Shaping a nanobody against Paracoccus YjbR

This site on the YjbR protein from Paracoccus poses a mixed chemical problem. Its strands and loops place aromatic and aliphatic side chains beside acids and bases, so a binder must cover oily surface while accommodating charges that prefer water.

Target sequence: MSDVSPAAGALDGARAAWDCLQSVALPAGWRRDLTENGFIQHDLRFYHGDDWMFSAVMNQGWVLWYSRRPAIRAGLVDPAAMLDAFPDARWKDKGEVKLRLSDESQAQAVWDWTMGR

Starting nanobody (VHH), 119 residues: QVQLVESGGGLVQPGGSLRLSCAASGRTSDNYVTNWVRQPPGKGLEWVSGIMYDDDIKTYADSVEGRFTIIRDNDKKMVYLQMTSLKTEDTAVYYCARTDYDTGVVEYEGQGTQVTVSS

Backbone model:
């Protein structure tokens, strides 16, 4: 059965970014699930306990990195600081932030900025 | 409350083209996906394509990839489905639907628009 992935033939950079986020080491109490929520089957969701903290969503030639309100409430992401640190970061509704990732270096950078420091 | 109204269907020859429109009213700033789904004669609903409200994340069913293009115009509060290289198996009532990104719940509004591909 064919995958309805938006990225059949996607640029190598976007795939590398997504693969990086699929393989980063998680702290204790965290989990990472590929989820089928609505039509999107390439939504890699990061949870701490029951809190849905981040998503990585595969698209044609880039990955959406989406920082959700639980991550902001927990102090992992200060939206203003993220917008300052990552020029391509943008507001989403309700005070959340998103970032387009085009390669592995960008994916590792946002992960390290968020989780590794 | 969101209301969705489909239009643009019609009768077309195989290999032809049509552009379906989905007009939305009500609140539009939520975290949602707009979908096209279709119901062929005597069959259940089949998902066709989807697009996020604030990004160009687009997905397509295998059966339509390369032939259909989903397009969003946020200024006009419109989503379109540009259909080309139409086949008789594309005959269906086409509905647009909004999916809540968080929960995956699919909602259907309106009566749909009929597409008939026939010689």
């Amino acid at each position: 059965m064919s995958d309805v992935s938006p990225a059949a033939g996607a640029l190598d950079g976007a795939r590398a970014a997504w693969d990086c986020l699929q393989s980063v080491a998680l702290p204790a109490g965290w989990r990472r699930d590929l989820t089928e929520n609505g039509f999107i089957q390439h939504d890699l969701r990061f949870y701490h306990g029951d809190d849905w903290m981040f998503s990585a969503v595969m698209n044609q030639g880039w990955v959406l990195w989406y920082s959700r309100r639980p991550a902001i409430r927990a102090g992992l992401v200060d939206p203003a600081a993220m917008l300052d640190a990552f020029p391509d970061a943008r507001w989403k509704d309700k005070g959340e932030v998103k970032l387009r990732l085009s390669d592995e270096s960008q994916a590792q950078a946002v992960w390290d900025w968020t989780m590794g420091r | 409350q969101v209301q969705l109204v489909e239009s643009g269907g019609g009768l077309v020859q195989p290999g032809g083209s049509l552009r379906l429109s989905c007009a939305a009213s009500g609140r539009t700033s939520d975290n949602y996906v707009t979908n096209w789904v279709r119901q062929p004669p005597g069959k259940g609903l089949e998902w066709v394509s989807g697009i996020m409200y604030d990004d160009d994340i687009k997905t397509y069913a295998d059966s339509v990839e390369g032939r259909f293009t989903i397009i969003r115009d946020n200024d006009k509060k419109m989503v379109y489905l540009q259909m080309t290289s139409l086949k008789t198996e594309d005959t269906a009532v086409y509905y647009c639907a909004r999916t809540d990104y968080d929960t995956g719940v699919v909602e259907y509004e309106g009566q749909g628009t009929q597409v008939t591909v026939s010689s």

Numbering is sequential along each chain, not an antibody scheme. Changed residues belong to the binder, and the residues they touch belong to the target. All structures, and every verdict on binding, are computed rather than measured. Each step modifies the baseline, the best design so far.

Step 1. What follows from S29->A, Y53->F and D54->P? S29 grazes target D93, Y53 has no steady partner, and D54 forms salt bridges with K92 and K98.

Prediction: Binding is expected to stay about level, and the baseline stands. A29 and F53 make no lasting contact, P54 only brushes K98, and binder W47 gains packing against Q41. The lost salt bridges seem dispensable here, or are compensated.

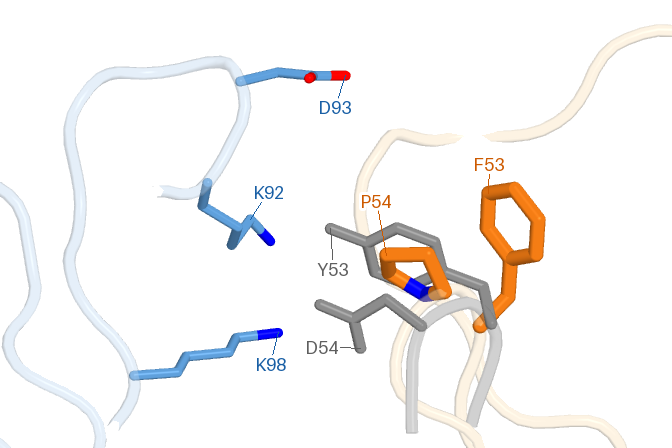
D54->P and Y53->F with target K92, D93 and K98, showing old side chains in gray, new in orange and target residues in blue. Each close-up shows one of several predicted models, with close polar atoms joined by dashes; the text follows the consensus of the predictions, so the two can differ.

Step 2. How do R27->E, D54->S and I57->S fare? R27 has no steady contact, D54 pairs with target K92 and K98, and I57 rests against V57, N59, W62 and L64.

Prediction: They are expected to hurt. No reliable pose emerges, but serine is probably too small and polar for the largely hydrophobic patch under I57.

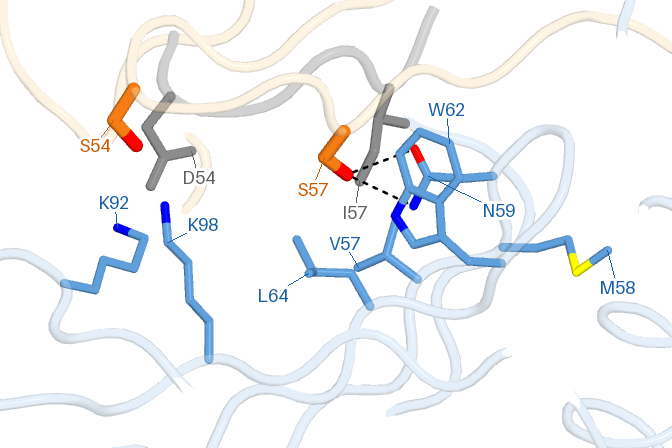
I57->S and D54->S with target V57, W62, L64, K92 and K98.

Step 3. What about G50->L, I57->N and T103->H? G50 grazes target F39, I57 covers the patch around V57 and L64, and T103 lacks a regular partner.

Prediction: Binding is far less likely, by the model. The nanobody's placement is uncertain. A polar amide may suit the patch poorly, and leucine may crowd F39.

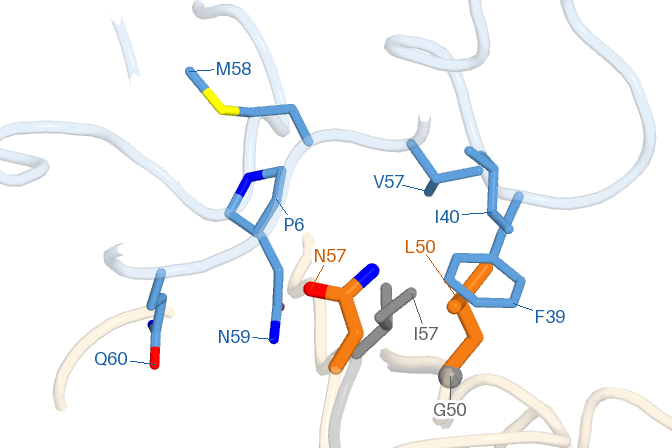
I57->N and G50->L, overlaid on the baseline pose, with target F39, I40, V57 and N59.

Step 4. What do S29->G, D55->I and D102->N do? S29 brushes target D93. D55 lies against W62 and forms salt bridges with K98 and R100, while D102 touches W52 and pairs with R68.

Prediction: The set is expected to hurt badly. The model settles on no pose. Removing two acids that face basic residues may be responsible, though neither is tested alone.

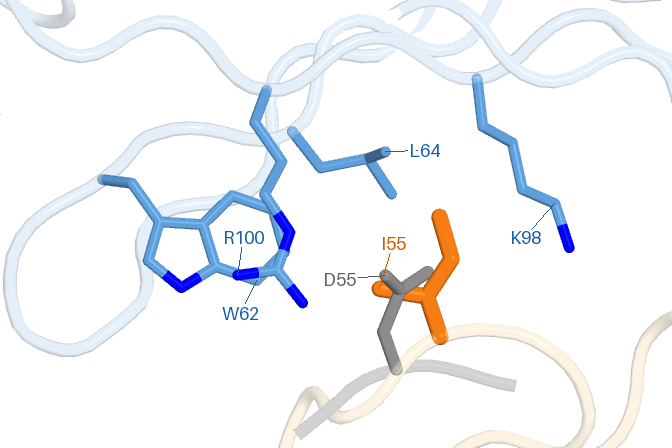
D55->I with target W62, L64, K98 and R100.

Step 5. Do D30->Q, D56->W and D102->Q help or hurt? D30 skims target D93 and K94, D56 makes a backbone hydrogen bond to N59, and D102 meets W52 and R68.

Prediction: This variant is less likely to bind, by the model. Its contacts cannot be trusted, but tryptophan's bulk and the missing charge opposite R68 are plausible causes.

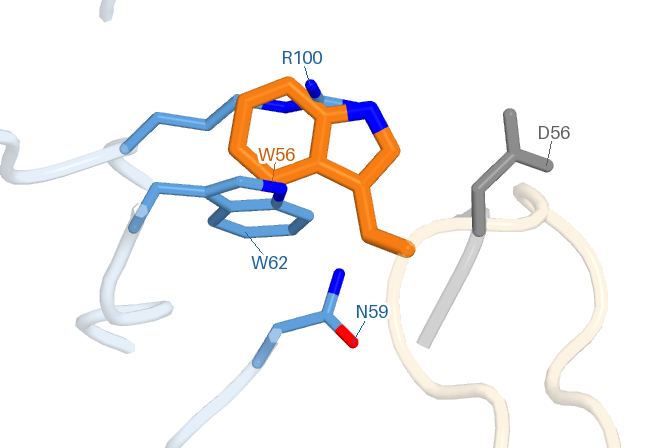
D56->W, overlaid on the baseline pose, with target N59, W62 and R100.

Step 6. What comes of S29->D, D55->E and Y101->H? S29 grazes target D93, and D55 pairs with K98 and R100. Y101 nestles among D43, W52 and Y66, hydrogen-bonds to D43 and S55, and makes backbone hydrogen bonds to N37 and R45.

Prediction: A large loss is expected. No dependable pose remains. The smaller, more polar histidine may fill the aromatic pocket poorly, and glutamate's extra length may not fit at 55.

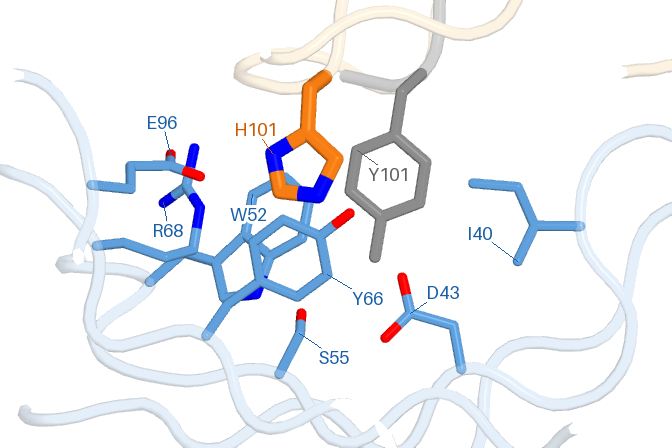
Y101->H with target D43, W52, S55 and Y66.

Step 7. How do D55->G, K58->I and Y101->F compare? D55 contacts target W62, K98 and R100, K58 has a backbone hydrogen bond to N59, and Y101 bonds to D43 and S55.

Prediction: Together they are expected to help, and all three enter the baseline. The pose shifts. G55 makes a backbone hydrogen bond to R100, while I58 keeps the N59 bond, adds a backbone bond with Q60 and leans on W62. F101 has no hydroxyl to offer but fits against N37, I40, W52, V57 and Y66. Binder D56 gains contacts with W62, L64 and K98, while binder I57 leaves N59 and W62. Glycine's flexibility and the added hydrophobic packing may let the loops settle better.

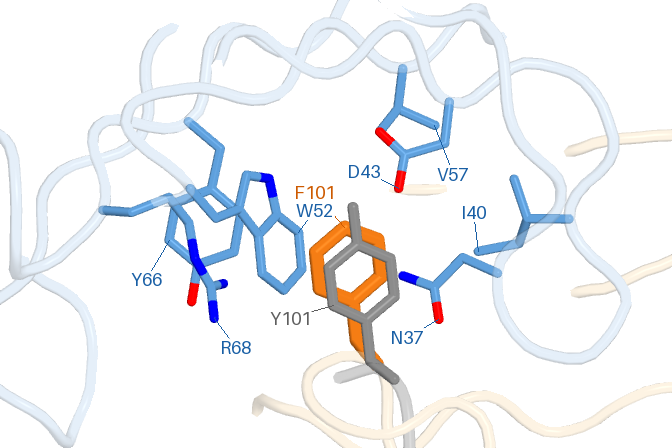
Y101->F with target N37, I40, D43, W52, V57 and Y66.

Step 8. What happens with D30->G, F101->R and G104->P? D30 makes a backbone bond to target K92 and sits against the like-charged D93, F101 fills the pocket, and G104 skims N37 and G38.

Prediction: The model makes binding far less likely. It finds no convincing pose. Arginine would bring charge into a largely nonpolar pocket, and proline may distort the loop.

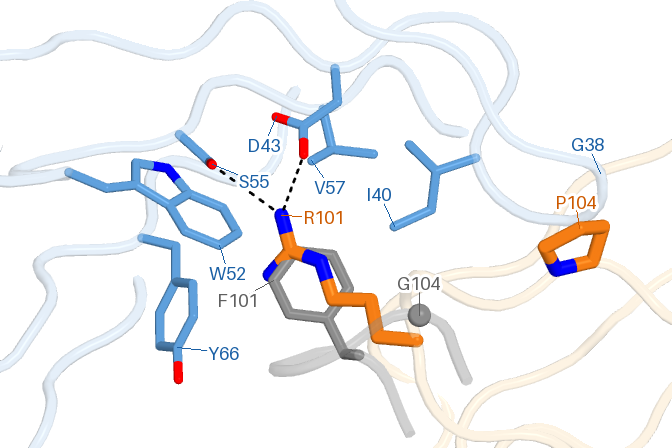
F101->R and G104->P with target G38, I40, W52, V57 and Y66.

Step 9. Where do S29->E, F101->Y and V105->K lead? S29 grazes target D93, F101 lies in the pocket by W52 and Y66, and V105 has no steady contact.

Prediction: These changes are expected to help and are carried forward. Y101 regains hydrogen bonds to D43 and S55, E29 just reaches K94, and K105 finds no partner. The restored bonds may contribute, but their effect cannot be separated from the new charges.

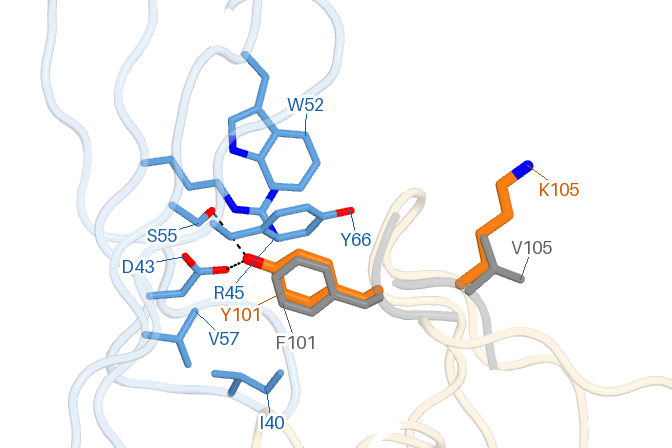
F101->Y and V105->K with target I40, D43, W52, S55 and Y66.

Step 10. What is the effect of D56->P, Y101->R and D102->N? D56 now pairs with target K92 and R100 and contacts W62, L64 and K98. Y101 occupies the pocket, and D102 pairs with R68.

Prediction: Binding is expected to suffer greatly. The pose is unresolved, plausibly because the pocket's ring and two salt-bridging acids disappear together.

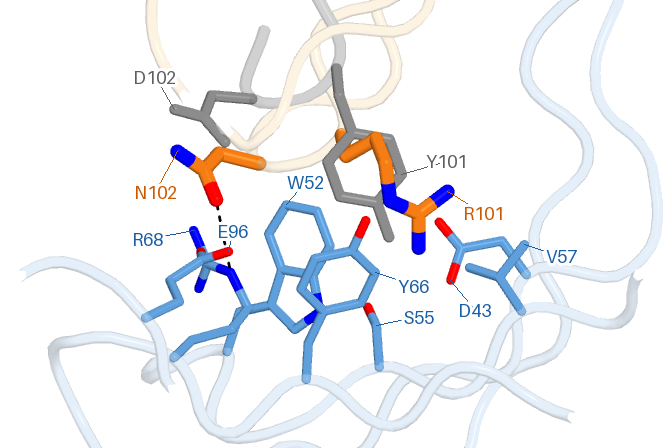
Y101->R and D102->N with target D43, W52, Y66 and R68.

Step 11. How about N31->E, Y101->W and D102->Y? N31 hydrogen-bonds to target Y66 and K98, Y101 to D43 and S55, and D102 pairs with R68.

Prediction: This design is far less likely to bind, by the model. W101 touches N37, I40, V57 and Y66 but loses D43, W52 and S55. Y102 trades R68 for hydrogen bonds to Y66 and E96, and E31 also approaches the acidic E96. Repulsion and a poorer pocket fit probably outweigh a new salt bridge from binder D56 to K98.

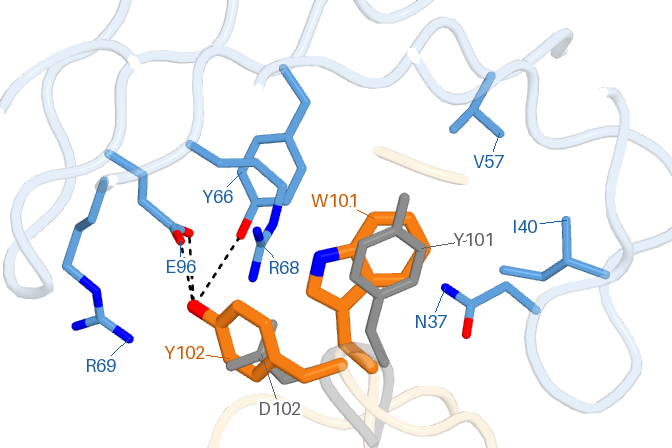
Y101->W and D102->Y with target N37, I40, Y66, R68 and E96.

Step 12. What results from E29->F, V33->I and G55->E? E29 and V33 lightly touch target K94 and I40, respectively, and G55 makes its backbone bond to R100.

Prediction: They are expected to hurt severely. No pose is reliable. Position 55 may need glycine's small size or backbone freedom in the shifted arrangement, though F29 could also matter.

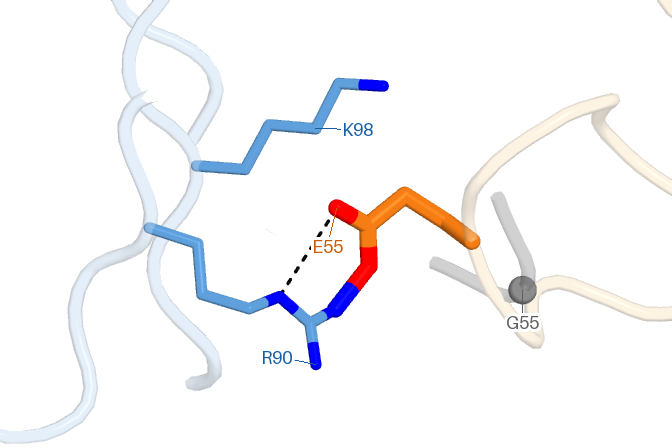
G55->E with target R90 and K98.

Step 13. How does the binder take I58->S, Y101->Q and D102->Y? I58 contacts target N59 and W62, Y101 fills the pocket, and D102 pairs with R68.

Prediction: Modelled binding becomes far less likely. Placement is again uncertain. Losing nonpolar bulk at 58 and 101, along with the salt bridge, is a reasonable explanation.

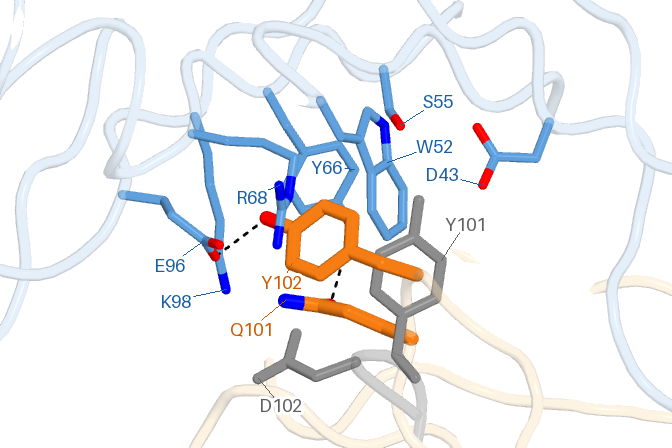
Y101->Q and D102->Y with target D43, W52, Y66 and R68.

Step 14. What do N31->I, N35->R and Y101->D bring? N31 bonds to target Y66 and K98, N35 rests on F39, and Y101 sits beside D43 in the pocket.

Prediction: A steep decline is expected. The model gives no trustworthy pose. Aspartate may repel D43 and leave the pocket underfilled, while arginine may crowd F39.

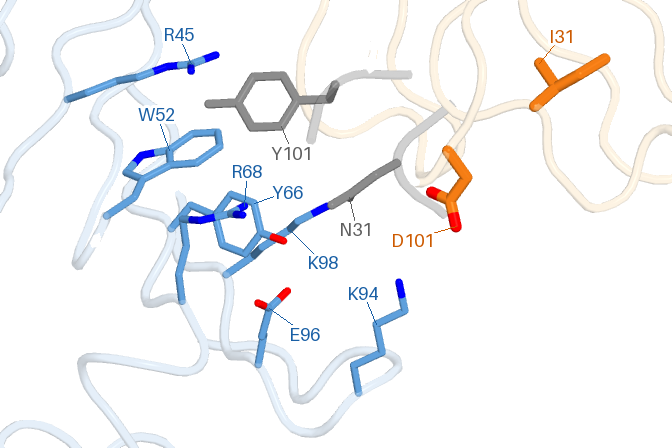
Y101->D and N31->I, overlaid on the baseline pose, with target W52, Y66, E96 and K98.

Step 15. What follows Y32->D, V33->I and Y101->F? Y32 has no steady partner, V33 grazes target I40, and Y101 hydrogen-bonds to D43 and S55.

Prediction: The variant is more likely to bind, by the model, and becomes the baseline. F101 contacts I40, D43, W52, S55, V57 and Y66, with a backbone bond to N37. D32 has no regular contact, and I33 only brushes I40. The contacts do not clearly explain the gain, but the hydroxyl appears optional.

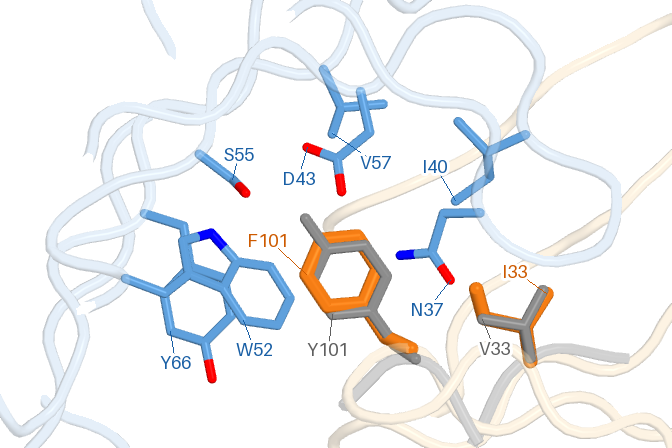
Y101->F and V33->I with target N37, I40, D43, W52, S55 and Y66.

Step 16. How do D30->Q, M52->D and F101->Y fare? D30 sits near the like-charged target D93, M52 skims K98, and F101 fills the pocket.

Prediction: The combination is expected to hurt. Q30 hydrogen-bonds to D93, D52 pairs with K98, Y101 bonds to D43 and S55, and binder I33 settles against I40. However, binder N31 loses Y66 and K98. That loss, or the cost of stripping water from the new polar groups, may outweigh the gains.

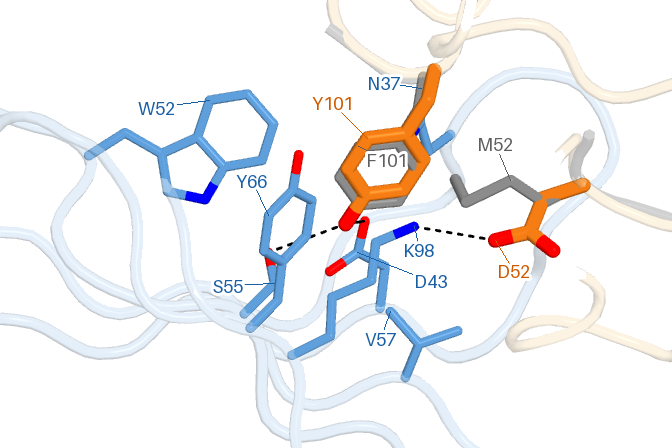
F101->Y and M52->D with target D43, S55, Y66 and K98.

The best design comes from step 15 and is predicted to be far more likely to bind than the start. It carries S29->E, Y32->D, V33->I, D55->G, K58->I, Y101->F and V105->K.

Final sequence: QVQLVESGGGLVQPGGSLRLSCAASGRTEDNDITNWVRQPPGKGLEWVSGIMYDGDIITYADSVEGRFTIIRDNDKKMVYLQMTSLKTEDTAVYYCARTDFDTGKVEYEGQGTQVTVSS

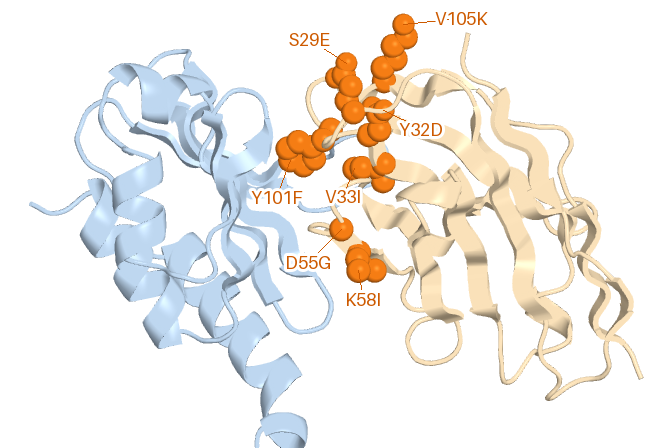
The final complex, with the target pale blue, the binder pale orange and side chains that differ from the start as orange spheres.

Because changes come in groups, preferences at single positions are inferences. The predictions favor phenylalanine or tyrosine at binder position 101, in the pocket lined by target I40, W52, V57 and Y66. They favor isoleucine at 57 and 58 against the hydrophobic surface around target V57, L64 and W62, with glycine at 55. Binder N35, V37, W47, T99 and V106 surround target F39.

Around this core, the favored design sets binder D56 against target R90, K92 and R100, and binder D102 against R68, while the acid at 54 seems more negotiable. A neutral amide at 31 bonds to target Y66 and K98. The predictions argue against small polar residues at 57 or 58, an acid at 31, losing the acids at 56 or 102, and charged, smaller polar or oversized side chains at 101.